User: The target is the PB1 domain of rat Next to BRCA1 gene 1 protein: QVTLNVTFKNETQSFLVSDPENTTWADVEAMVKVSFDLNTIQIKYLDEENEEISINSQGEYEEALKMANIKQGNQLQMQVHEG

The starting design is a 75-residue minibinder: QVNFEEYSSDPRFVELARRLVRRFQRAKEAGDRGAEAAMRDAASLRRVIRLLFENKGIPITDEQVDVIVRAIQSL

The predicted pose of the binder on its target:
């Protein structure tokens, strides 16, 4: 499982993805849009050096999950930008 | 149209279900082709609904998920 700590405009919500093998990036993006009531968003995560990396595809999401598993205790810090 | 109060006495369920339907209704009215495609994908809608309700700590049954999916797909 993985915890997504998602921040938009100083509001952070934590989302537990209990079955990441059956949850797609599209599912996560949709959940984030609903939770913050947003339409067009850009999502980035913070790597181990606190640098922002964009997620624009399923493959990039899977890379983020691997980093979270190996280096961050199955947690991702994510930033949402509208627009 | 759908009266979510018929499917749960939990006001948190009713509020979140109405918010989801309203969000899809607004997206459709705005001509959002991505939202319209998402509305046709029941399996994806089920996953998103379950993720959302689980993360809000609001209990939801498979029948209640199905009610929300049908409400969205009826828009």
């Amino acid at each position: 499982q993985v915890t997504l700590n998602v921040t938009f405009k100083n509001e952070t919500q934590s989302f537990l993805v209990s079955d990441p093998e059956n949850t797609t990036w599209a599912d996560v993006e949709a959940m984030v849009k609903v939770s913050f009531d947003l339409n067009t968003i850009q999502i980035k995560y913070l790597d181990e050096e606190n640098e922002e990396i964009s997620i624009n595809s399923q493959g990039e999401y899977e890379e983020a999950l691997k980093m979270a598993n190996i280096k961050q205790g199955n947690q991702l810090q994510m930033q949402v930008h509208e627009g | 149209q759908v009266n979510f109060e018929e499917y749960s006495s939990d006001p948190r369920f009713v509020e979140l279900a109405r918010r989801l339907v309203r969000r899809f209704q607004r997206a459709k009215e705005a001509g959002d082709r991505g939202a319209e495609a998402a509305m046709r994908d029941a399996a994806s809608l089920r996953r998103v609904i379950r993720l959302l309700f689980e993360n809000k700590g609001i209990p939801i049954t498979d029948e209640q998920v199905d009610v929300i999916v049908r409400a969205i797909q009826s828009l």

How does it sit on the target?

Expert: Binder helix 3 lays V48, L51 and L52 against a target helix bearing A30, M31 and V34, while binder S44 and R47 engage target D27. Binder N55 and K56 reach a target strand. From helix 1, L20 meets target V34, and R23 and R26 form salt bridges with target D37. All structures and outcomes here come from computation, with no assay behind them.

User: With that as the baseline, is L20R/N55D likely to strengthen binding?

Expert: No, it is predicted to weaken it. Binder L20 rests on target V34, and N55 lies against target F15 and L16, hydrogen bonding to the latter's backbone. The variant cannot be placed reliably. Charges may suit these hydrophobic surroundings poorly, but neither swap can be blamed alone.

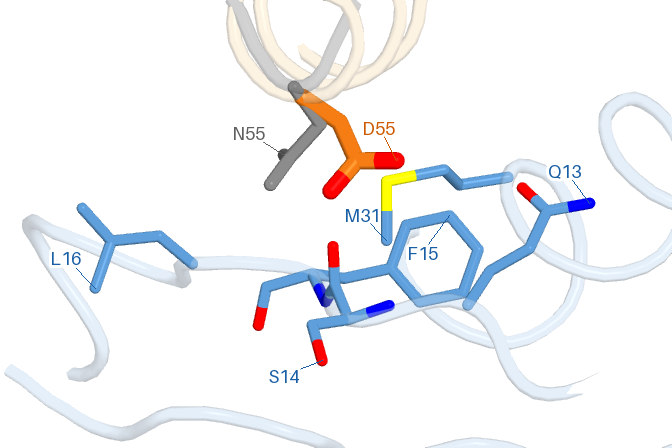
N55D, laid onto the earlier pose, with the old side chain gray, the new one orange and target residues including F15, L16 and M31 blue. These views use one predicted model apiece and draw its polar contacts as dashes; the description keeps to bonds found in a majority of the models.

User: Does binding get worse or better with L52Y/N55Y?

Expert: Much worse, by prediction. Binder L52 originally contacts target V34, and N55 the target strand, but no dependable arrangement emerges with the tyrosines. Two large rings may crowd this face of helix 3.

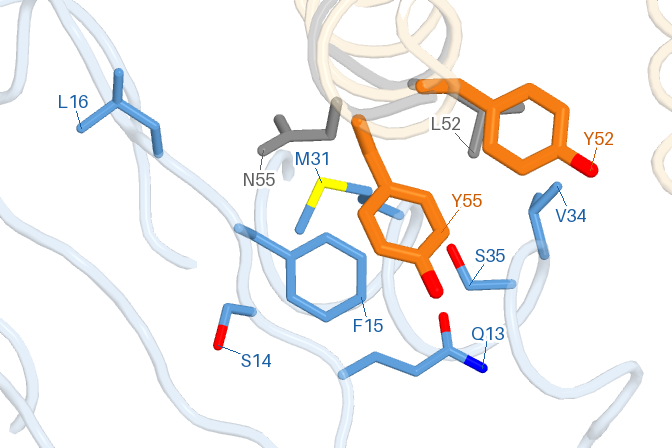
L52Y/N55Y, with target residues including F15, L16, M31 and V34.

User: What is the net effect of E54Q?

Expert: No net effect is predicted, so the baseline stays. Binder E54 only grazes target S18, and glutamine brushes target L16 and S18, apparently too lightly to matter here.

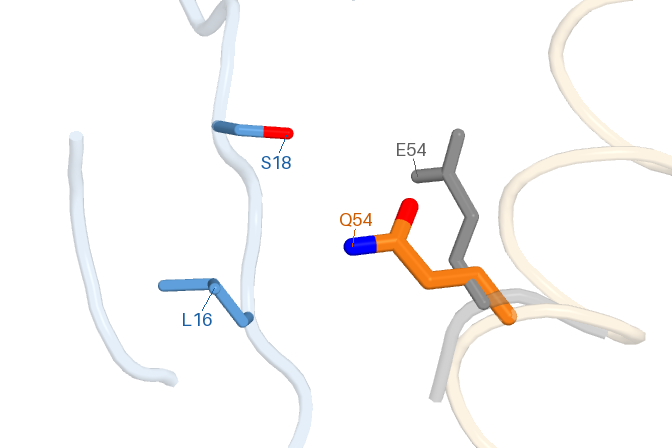
E54Q, with target L16 and S18.

User: Would L51A improve on the baseline?

Expert: No, it is a predicted setback. Binder L51 leans on target M31, and with alanine the binder's placement becomes uncertain. A lone methyl group probably cannot fill the hydrophobic space that leucine occupies.

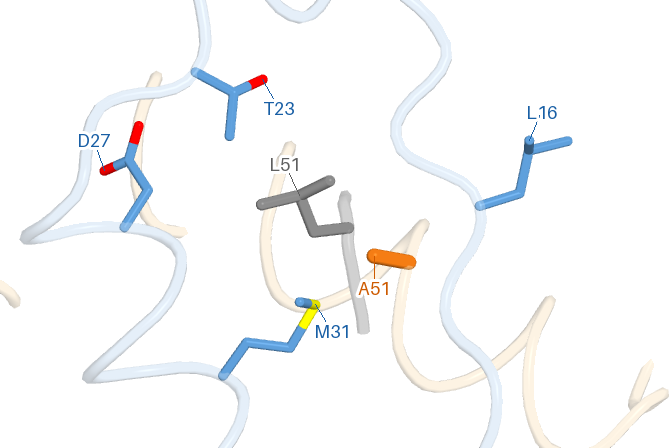
L51A, with target L16, T23, D27 and M31.

User: Is E54N an upgrade?

Expert: No, it is modelled as more of a sidegrade and is not kept. The faint contact between binder E54 and target S18 disappears with the shorter asparagine, suggesting there is little to lose.

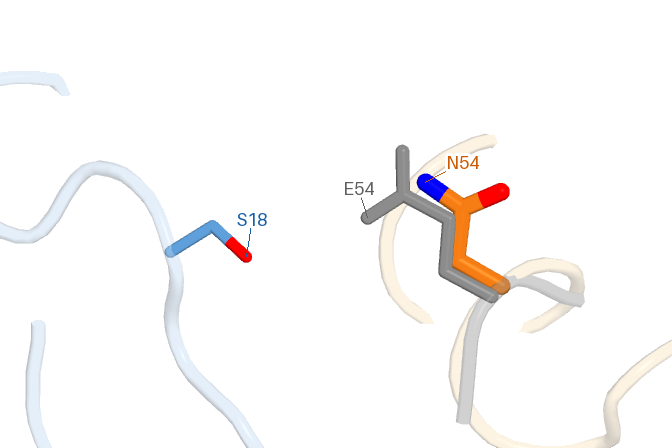
E54N, with target S18.

User: Would K56R bind any differently from the baseline?

Expert: Yes, it is predicted to bind more strongly, and it becomes the baseline. Binder K56 hydrogen bonds to target Q13, whereas arginine just skims target S35. That hardly explains the gain, but binder L52 also picks up target M31, so the helix may settle more snugly.

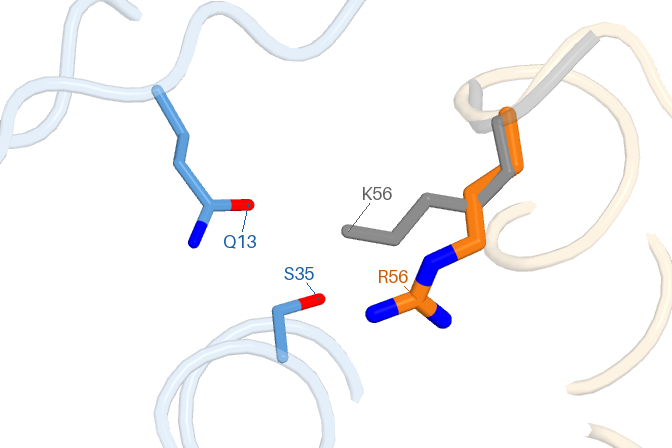
K56R, with target Q13 and S35.

User: Is L20Y/N55A likely to strengthen binding?

Expert: Yes, that is the prediction, and both swaps carry forward. Binder Y20 covers target V34 as leucine does, with a broader side chain. A55 keeps the contact with target F15 and bonds backbone to backbone with target L16. Elsewhere, binder R19, L51 and R56 gain contacts with target S35, V28 and Q13 respectively, while S44 loses its bond to target D27. This variant cannot separate the two swaps' contributions.

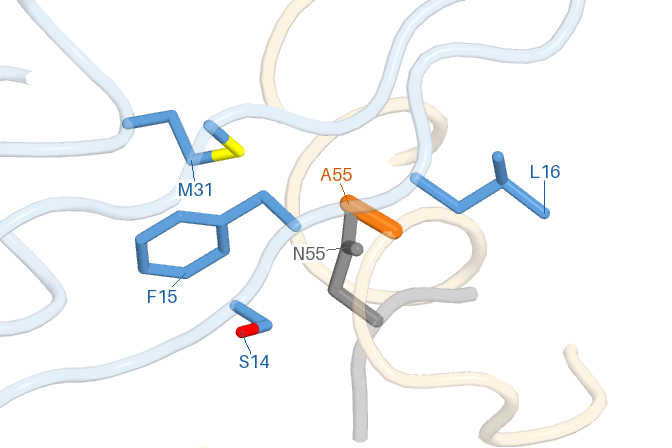
N55A, with target S14, F15, L16 and M31.

User: Does binding get worse or better with Y20R?

Expert: Far worse, as computed. Binder Y20 sits against target V34, and arginine leaves no trustworthy picture of the complex. Since both leucine and tyrosine are accommodated, this spot seems to need hydrophobic surface and to tolerate a positive charge poorly.

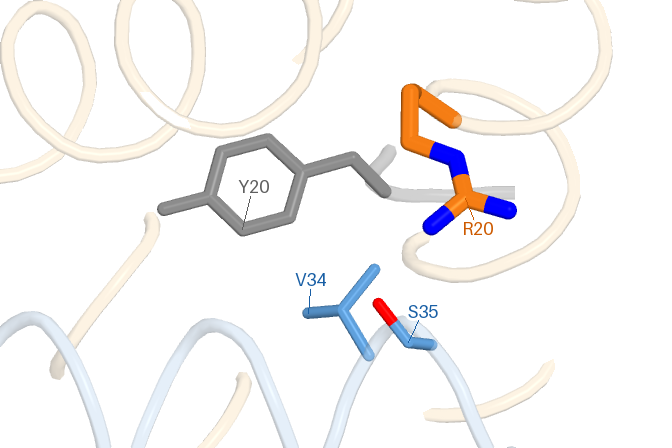
Y20R, with target V34 and S35.

User: What is the net effect of R26K/L51I?

Expert: A large net loss in predicted binding. Lysine drops the salt bridge from binder R26 to target D37. Binder L51 spans target V17, T23, D27, V28 and M31, while isoleucine reaches F15 and M31. Binder A55 and R56 also lose hydrogen bonds, despite new contacts earlier in helix 3. Isoleucine's branching near the backbone may shift that helix, though either swap could be responsible.

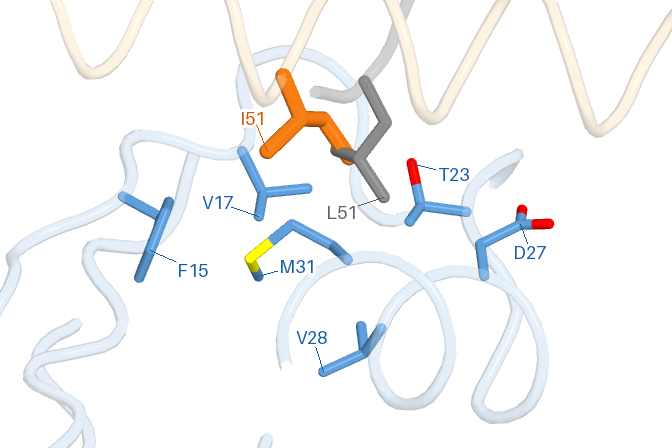
L51I, with target F15, V17, T23, D27, V28 and M31.

User: Would moving to E15R/A55N improve the design?

Expert: No, it is a lateral change in the predictions, and the baseline stands. Binder position 15 makes no lasting target contact either way. N55, like alanine, touches target F15 and bonds to the target L16 backbone. Binder S44 regains its hydrogen bond, while L51 and R56 lose contacts. This hints that Y20 accounts for the L20Y/N55A gain, although E15R clouds the comparison.

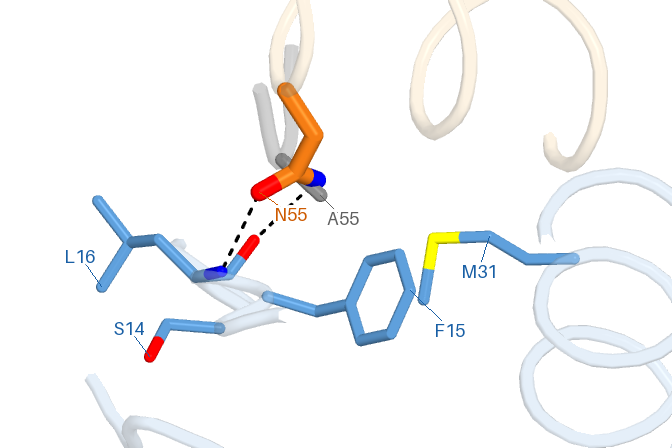
A55N, with target S14, F15, L16 and M31.

User: Is A38V an upgrade?

Expert: Yes, a large predicted upgrade, and the new baseline. Binder A38, in helix 2, has no consistent contact, but valine reaches target A26 and A30. Those small alanines plausibly leave room for its extra methyl groups. Binder F24 also meets target V34, D32 pairs with target K33, and S44 bonds to target D27, although binder R19, R23 and V48 give up contacts.

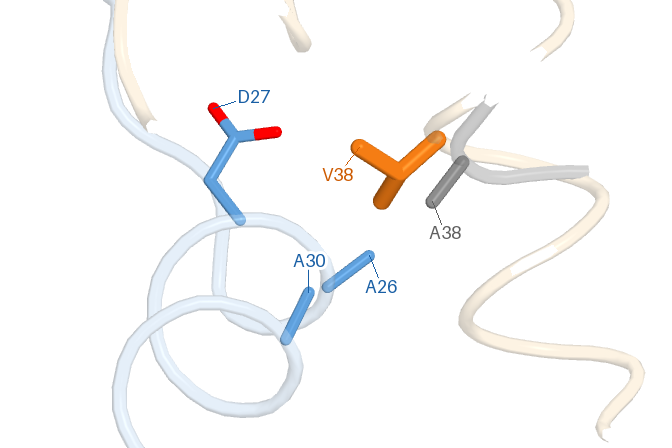
A38V, with the old binder laid onto the new pose beside target A26, D27 and A30.

User: Would E54Q make this baseline bind any differently?

Expert: Yes, more strongly by prediction, so it is kept. Binder E54 only brushes target L16, while glutamine rests against it and hydrogen bonds to its backbone. Binder L51 also gains target F15. Unlike glutamate, glutamine can donate a hydrogen bond. The same swap is neutral in the starting design, so the intervening swaps probably position it to reach the strand.

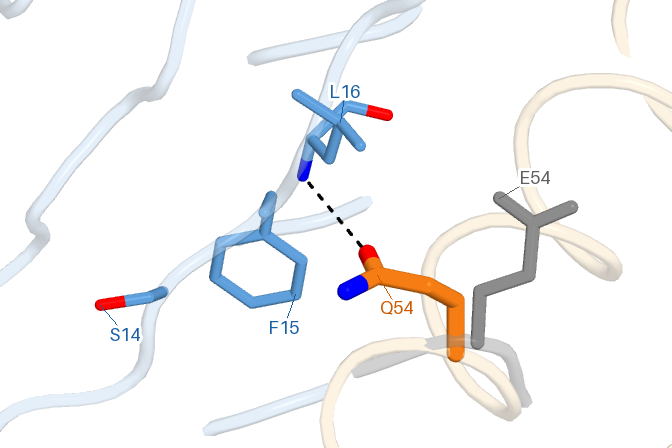
E54Q, with target S14, F15 and L16.

User: Is R23T/L52I likely to strengthen binding?

Expert: No, it is expected to be neutral and is set aside. Binder T23 loses the salt bridge to target D37 but contacts target K33 and V34. I52 keeps target M31 and V34 while letting go of S35. Binder F24 and Q54 lose contacts too, perhaps offset by new hydrogen bonds from R19 to the target backbone at V34 and S35.

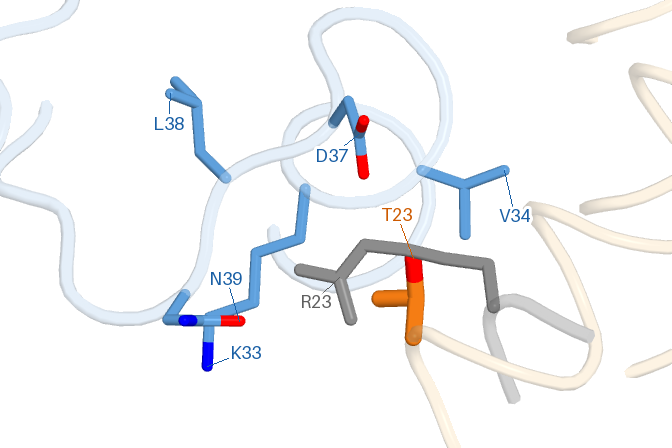
R23T, with target K33, V34, D37, L38 and N39.

User: Does binding get worse or better with S44T?

Expert: Much worse, according to the prediction. Binder S44 hydrogen bonds to target D27, which threonine hardly reaches. Binder V38 also loses target A26, and L51 loses target F15. Threonine still has a hydroxyl, so its added methyl may spoil a tight fit.

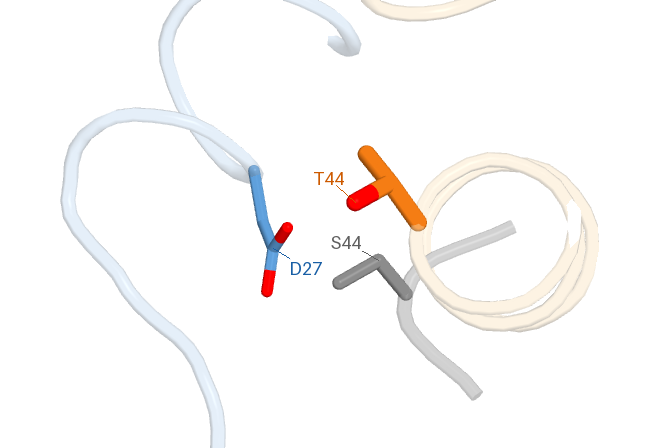
S44T, with target D27.

User: What is the net effect of R23T alone?

Expert: No net effect on modelled binding, so R23 stays. Threonine retains target V34 and gives up the salt bridge to target D37. Binder R26 takes over that pairing, which may explain the tolerance.

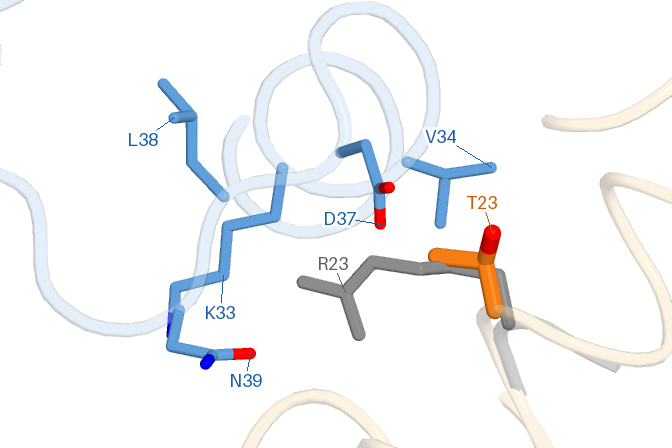
R23T, with target K33, V34, D37, L38 and N39.

User: Would D32K be an improvement?

Expert: No, a major setback is predicted. Binder D32, in a loop, forms a salt bridge with target K33, whereas lysine finds no stable partner. Repulsion between the two lysines is a reasonable explanation. Target D37 also switches from binder R23 to R26.

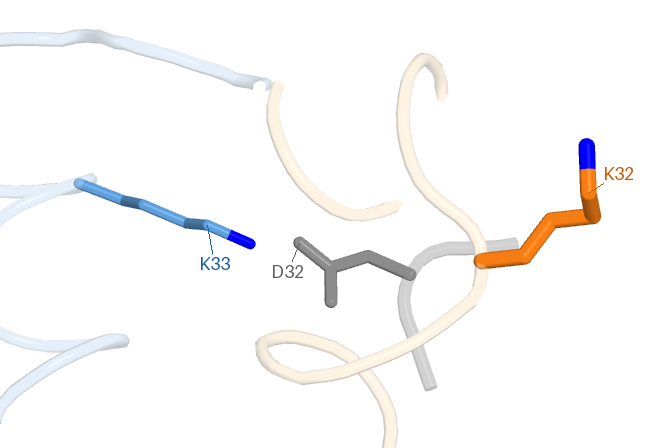
D32K, with target K33.

User: Is R47Y an upgrade?

Expert: No, a steep predicted downgrade. Binder R47 lies along target N22 and T23, bonds to the N22 backbone and forms a salt bridge with target D27. Tyrosine touches and hydrogen bonds to target T23 only, and binder L51 loses target F15. The ring probably cannot replace arginine's charge and flexible reach, even with binder R26 gaining a bridge to target D37.

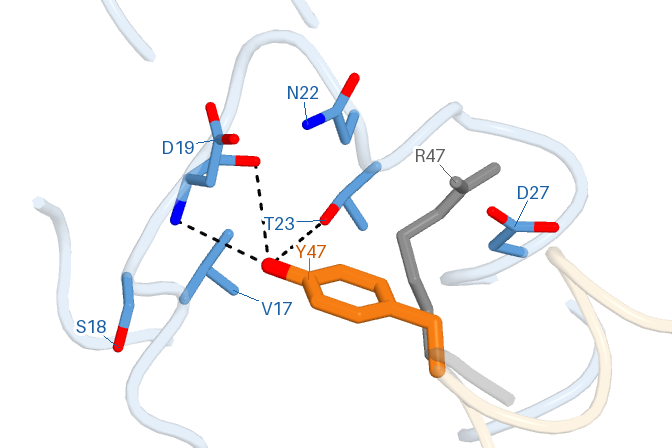
R47Y, with target residues including N22, T23 and D27.

User: Which design comes out best overall?

Expert: The one carrying L20Y/A38V/E54Q/N55A/K56R, which has a confidently modelled interface and is predicted to bind far better than the start.

Its sequence is: QVNFEEYSSDPRFVELARRYVRRFQRAKEAGDRGAEAVMRDAASLRRVIRLLFQARGIPITDEQVDVIVRAIQSL

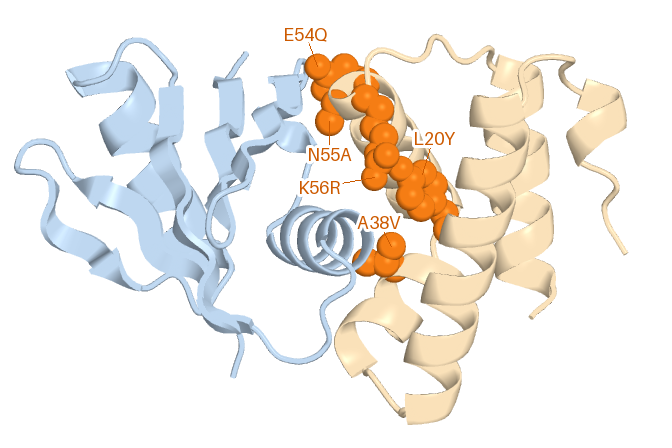
The whole final complex, with the target pale blue, the binder pale orange and side chains that differ from the start as orange spheres.

User: What does this target want from a binder?

Expert: The predictions favor hydrophobic cover along the target helix: binder V38 against target A26 and A30, binder V48, L51 and L52 around target M31, and binder Y20 and F24 over target V34. Leucine is the best supported choice at binder position 51.

Around that core, they favor matched polar partners. Target D27 takes a small hydroxyl from binder S44 and a positive charge from R47, and target K33 takes the acidic binder D32. Target D37 appears content with an arginine at either binder position 23 or 26. Along the target strand, binder Q54 bonds to the L16 backbone once the other swaps are present, and either alanine or asparagine at binder position 55 suits target F15. Arginine is preferred to lysine at binder position 56, though its contacts do not show why.

On the binder, the predictions argue against arginine at 20, charge reversal at 32, threonine at 44, tyrosine at 47 and alanine at 51, as well as the pairs L20R/N55D, L52Y/N55Y and R26K/L51I. Even swaps that look conservative can be costly, so size and shape deserve as much attention as charge.